Side-chain swaps in a nanobody against UPF0235 protein FD142_1289

The surface this nanobody covers on the bacterial UPF0235 protein FD142_1289 has two parts: a helix and tail at the C-terminus, and a loop and short strand near the N-terminus. Every structure and outcome here is computed, and none rests on a binding measurement.

Target sequence: MIATETGSNWLRPLADGVEIILHIQPGACRTEIVGPRGDALKVRVAARAVDGAANEALLDFLAQCLGLRRRAVRILRGELSRHKAIWAAIGPDVAIRRLMGTT

Starting nanobody: QVQLQESGGGLVQAGGSLRLSCAASGSTIEGYIAGWYRQAPGKQREFVAISFGELKVYAGSVKGRFTISRDNAKNTVYLQMNSLEPEDTAVYYCNVASKTTSYWGQGTQVTVSA

Residues are numbered sequentially along each chain, without an antibody numbering scheme. Every swap is in the binder, and each design is compared with the parent, the best design so far.

What do Leu55→Arg and Tyr58→Asn in CDR2 do alongside Ala97→Tyr in CDR3? Leu55 rests against target Ser8, Trp10 and Ile96, while Tyr58 and Ala97 only graze target Pro13 and Arg97, respectively. The design ranks far lower, with no reliable placement on the target. Putting a charge on a largely nonpolar patch may be costly, but the three swaps cannot be separated.

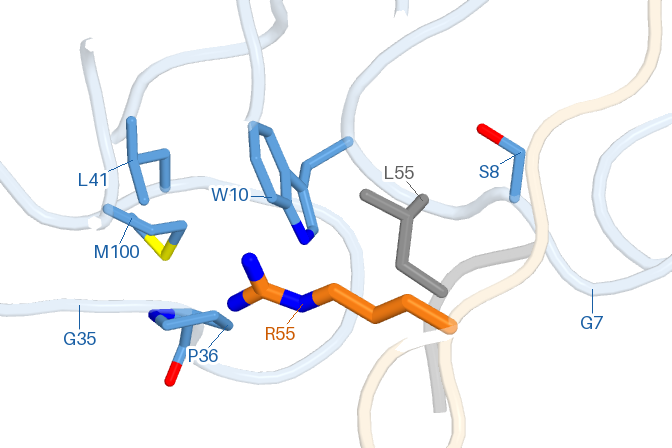
Leu55→Arg, overlaid on the parent's pose near target Ser8, Trp10 and Met100, with the old side chain gray, the new one orange and target residues blue. Each close-up shows one of several predicted models, with close polar atoms joined by dashes; a bond that most other predictions lack is treated as absent in the text.

How does CDR2 respond to Leu55→Ile, Lys56→Arg and Tyr58→Ile? Of these positions only Leu55 makes substantial contact; Lys56 brushes target Thr6 and Ser8. The predicted effect is strongly negative, and the binder finds no dependable pose. Isoleucine branches closer to the backbone than leucine and might fit poorly, though the other swaps could be responsible.

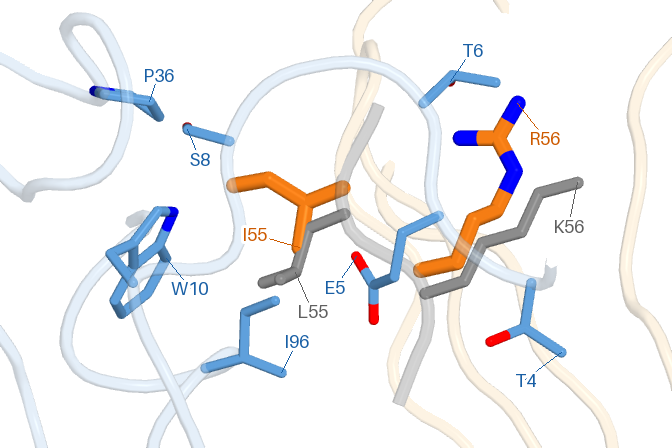
Leu55→Ile and Lys56→Arg with target Thr6, Ser8, Trp10 and Ile96.

What follows from Ile33→Pro in CDR1? Ile33 lies against Ile96 and Arg97 on the target helix. The swap is predicted to be deleterious. Proline keeps the contact with Ile96 but loses Arg97, probably because its compact ring has less reach.

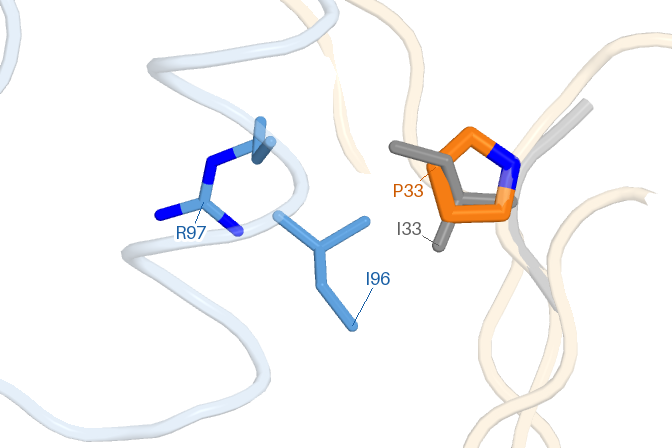
Ile33→Pro with target Ile96 and Arg97.

How do Ile50→Ser, Leu55→Phe and Tyr58→Arg fare together? Ile50, in CDR2, covers target Asp93 and Ile96, Leu55 meets Ile96 too, and Tyr58 sits at the margin. By the model, this design is much less likely to bind, and its position is uncertain. Altering two partners of Ile96 at once may disrupt the nonpolar core, but no swap is isolated.

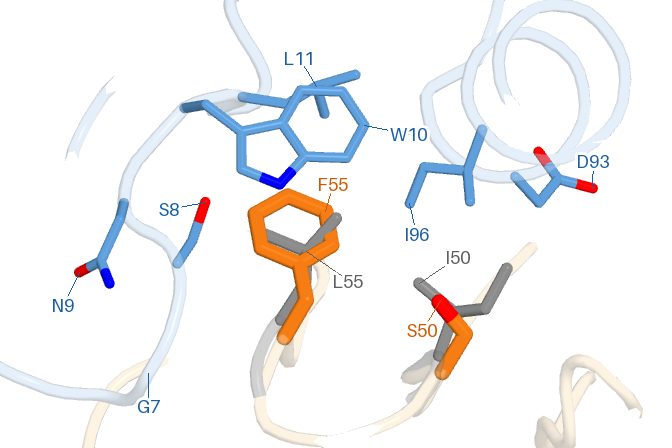
Leu55→Phe and Ile50→Ser, overlaid on the parent's pose near target Trp10, Asp93 and Ile96.

What does Leu55→Ser do alone? The leucine spans target Ser8, Trp10 and Ile96. The modelled interface deteriorates sharply, leaving no trustworthy pose. A small polar side chain presumably cannot replace the nonpolar link between the target's loop and helix.

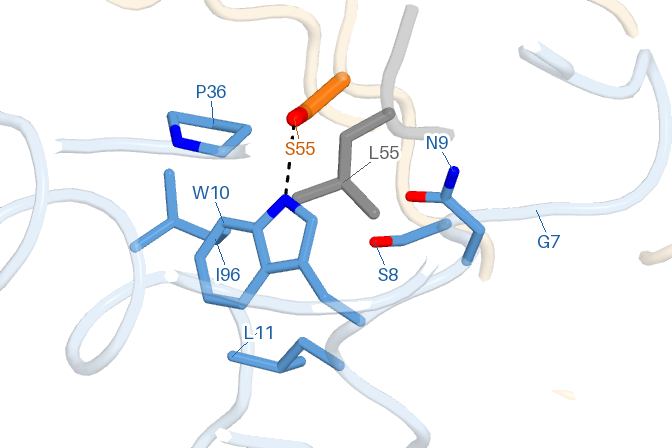
Leu55→Ser with target Ser8, Trp10 and Ile96.

And Leu55→Thr, replacing the same leucine with its three contacts? This design ranks lower. Threonine touches target Trp10 and hydrogen-bonds to it, and binder Lys99 gains target Arg98, but position 55 loses Ser8 and Ile96. The hydrogen bond apparently does not repay the lost packing.

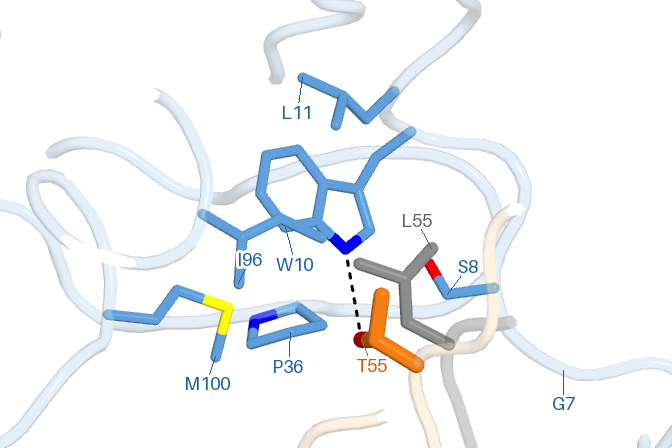
Leu55→Thr with target Ser8, Trp10 and Ile96.

What is the effect of Ile50→Lys? The isoleucine sits against target Asp93 and Ile96. The swap is predicted to be highly deleterious, and no convincing complex emerges. Lysine could in principle pair with the aspartate, but burying its charge beside Ile96 probably costs more than the pairing offers.

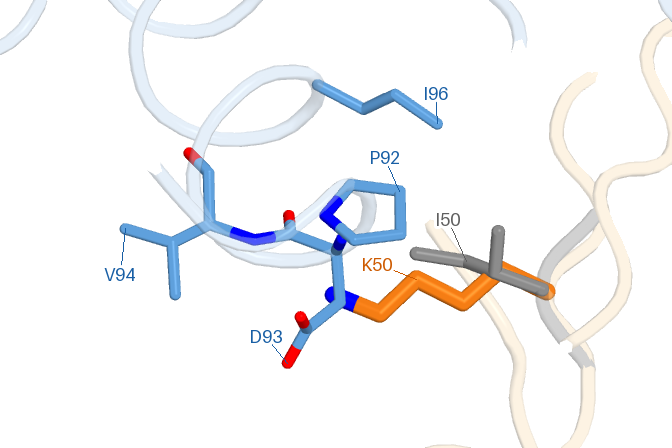
Ile50→Lys, overlaid on the parent's pose near target Asp93 and Ile96.

How does Phe52→Ala in CDR2 turn out? The aromatic ring contacts target Ile96 and Met100. The predicted effect is positive, and this design becomes the parent. Alanine retains Met100, while binder Val57 now reaches Ile96. Removing the ring may let CDR2 settle more comfortably against the helix.

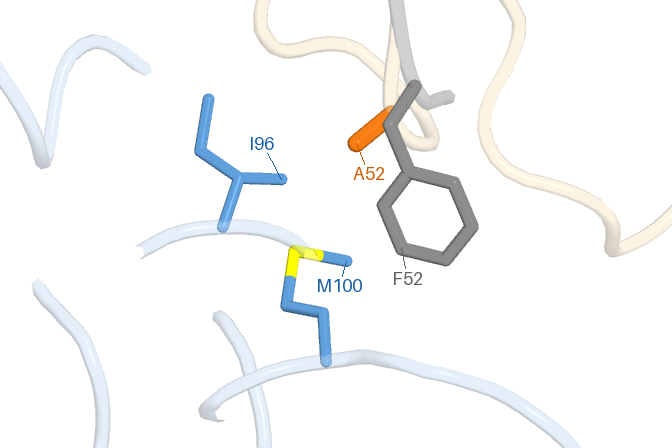
Phe52→Ala with target Ile96 and Met100.

What comes of Val57→Leu? In this parent, the valine touches target Pro13 and Ile96. The design ranks much lower. Leucine keeps both contacts and adds target Pro92, and binder Leu55 gains target Ser8, but framework Phe47 loses Pro92. The longer side chain may crowd out its neighbor, although the contacts hardly explain so large a drop.

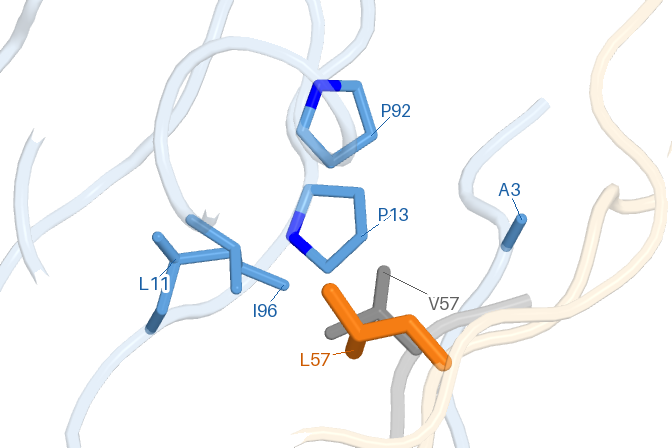
Val57→Leu with target Pro13, Pro92 and Ile96.

What does Leu55→Ser do with Ala52 in place? Here the leucine lies on target Trp10 and Ile96. The model finds this design less likely to bind. Serine touches and hydrogen-bonds to Trp10, and the backbone of binder Lys56 forms hydrogen bonds with target Ser8. However, binder positions 33, 55 and 57 all leave Ile96 while only Ala52 gains it, which likely outweighs the polar additions.

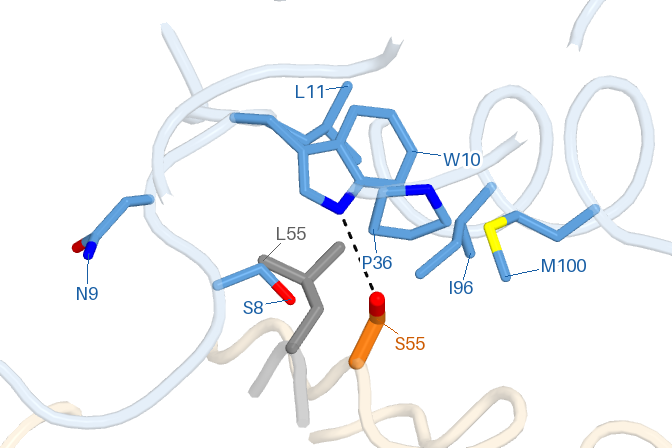
Leu55→Ser with target Ser8, Trp10, Ile96 and Met100.

Where does Ser98→Thr in CDR3 rank? The serine only skims Gly101 and Thr102 in the target's tail. It ranks higher, so Thr98 is carried forward. Threonine keeps those light contacts and also grazes target Arg97. So small a change in contacts does not explain the gain, though the branched side chain might steady CDR3.

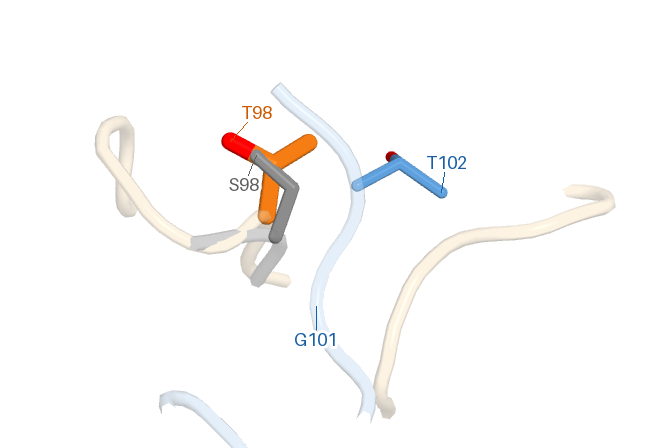
Ser98→Thr with target Gly101 and Thr102.

What happens with Gly31→Asn and Ile33→Leu in CDR1, plus Ser102→Gln in CDR3? Ile33 now contacts target Ile96, Arg97 and Met100, while Gly31 brushes target Thr102 and binder Ser102 brushes target Arg97. The modelled interface improves, and all three swaps join the parent. Asn31 stays peripheral, Leu33 trades Met100 for target Gly101, Gln102 settles against Arg97, and binder Lys99 gains target Arg98. Better coverage of the helix end is a plausible reason, but this design cannot apportion the credit.

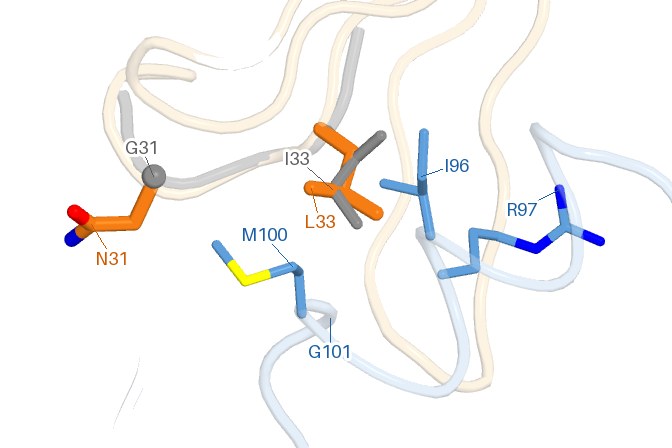
Ile33→Leu and Gly31→Asn with target Ile96, Arg97, Met100 and Gly101.

How do Ile50→Arg, Glu54→Ser and Tyr58→His play out in CDR2? Ile50 covers target Asp93 and Ile96, Glu54 shares a backbone hydrogen bond with target Ser8, and Tyr58 grazes target Pro13. The predicted effect is large and negative, with no reliable pose. The charge at position 50 is a suspect, given the lysine result, but the other swaps may contribute.

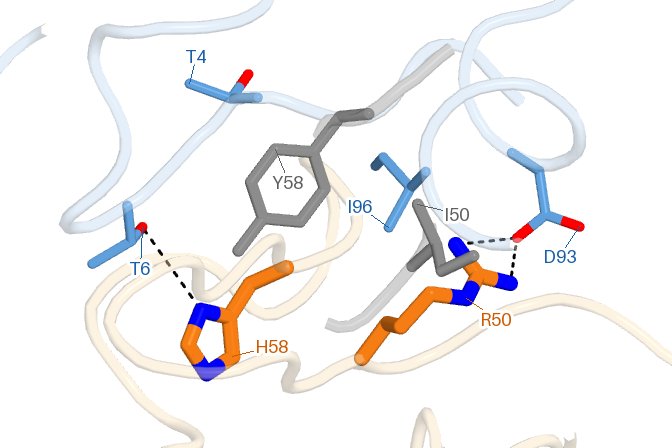
Ile50→Arg and Tyr58→His with target Thr6, Asp93 and Ile96.

What about Leu33→Pro? The leucine extends over target Ile96, Arg97 and Gly101. This design falls far below the parent in rank. Proline keeps only Ile96, binder Val57 shifts from target Leu11 to Pro92, and binder Lys99 loses target Arg98 and its backbone hydrogen bond to target Thr102. Framework Tyr37 gains a hydrogen bond to Arg97, but that seems too little to offset proline's short reach and the loosened tail.

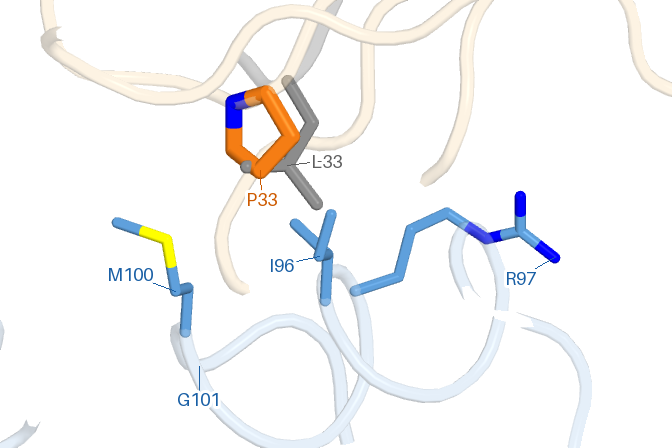
Leu33→Pro with target Ile96, Arg97, Met100 and Gly101.

What does Gln102→Asn change? The binder's glutamine lies against target Arg97. The swap is predicted to be deleterious. Asparagine, one methylene shorter, makes only glancing contact with Arg97, and binder Val57 and Lys99 lose target Leu11 and Arg98, respectively. Length appears to matter here, since both side chains carry an amide.

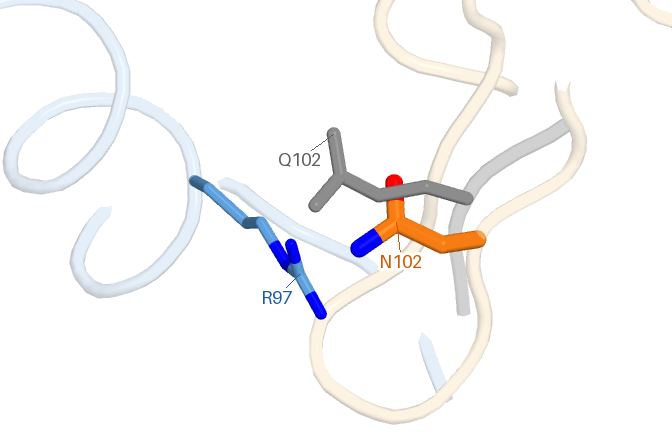
Gln102→Asn with target Arg97.

How does Leu55→Phe fare by itself? In this parent, leucine contacts target Ser8, Asn9, Trp10 and Ile96. The design ranks lower. Phenylalanine gives up Asn9, keeps the rest and adds target Met100. The contacts offer no clear explanation, but a rigid, flat ring may fit this site less well than leucine.

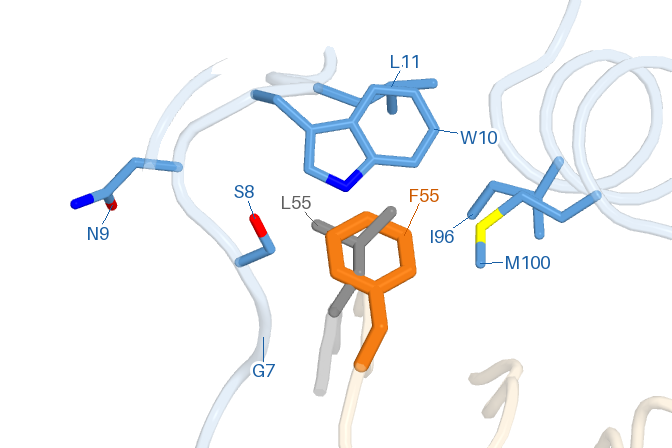
Leu55→Phe with target Ser8, Asn9, Trp10, Ile96 and Met100.

And what of Leu55→Glu, replacing that same leucine between the target's loop and helix? The modelled interface deteriorates. Glutamate hydrogen-bonds to target Ser8 and Trp10 and touches target Pro36, while the binder's Lys56 backbone bonds to Ser8 and its Ala52 gains target Ile96. However, binder positions 55 and 57 leave Ile96, Leu33 loses target Gly101, and Lys99 loses target Thr103. Again, polar contacts seem a poor exchange for nonpolar packing.

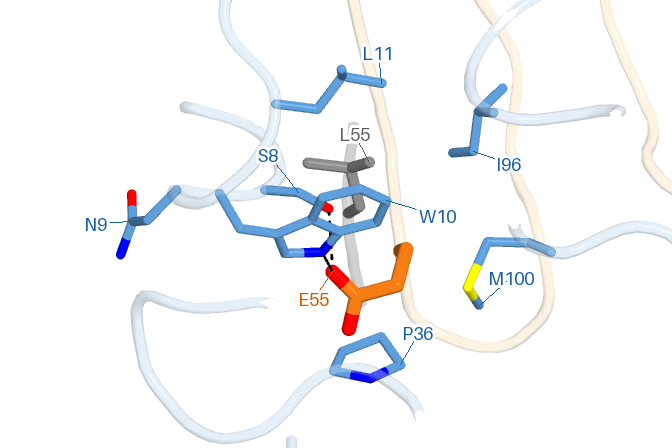
Leu55→Glu with target Ser8, Trp10, Pro36 and Ile96.

The best design overall carries Gly31→Asn, Ile33→Leu, Phe52→Ala, Ser98→Thr and Ser102→Gln. It ranks far higher than the starting nanobody, and its interface is predicted with confidence.

Final nanobody: QVQLQESGGGLVQAGGSLRLSCAASGSTIENYLAGWYRQAPGKQREFVAISAGELKVYAGSVKGRFTISRDNAKNTVYLQMNSLEPEDTAVYYCNVATKTTQYWGQGTQVTVSA

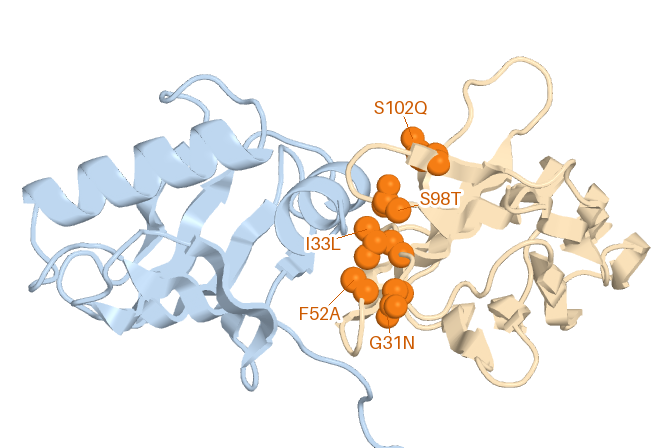
The final complex, with the target pale blue, the binder pale orange and side chains that differ from the start as orange spheres.

For this target, the predictions favor a nonpolar cluster around its Ile96, supplied by binder Leu33, Ile50, Leu55 and Val57. Leucine at 55 also reaches the target loop from Ser8 to Trp10, and it outranks serine, threonine, glutamate and phenylalanine as single swaps. Next to the cluster, a small alanine at 52 is preferred to phenylalanine against target Met100. Framework Tyr37 hydrogen-bonds to target Asp93 and Phe47 covers target Pro92 and Asp93, while binder Lys99 holds the target's tail, though none of these was varied.

Toward the helix end, the predictions favor threonine over serine at binder position 98, and a side chain with glutamine's reach at 102 to meet target Arg97. They weigh against proline at 33, positive charge at 50, enlarging Val57 to leucine, and giving up packing at 55 in return for hydrogen bonds.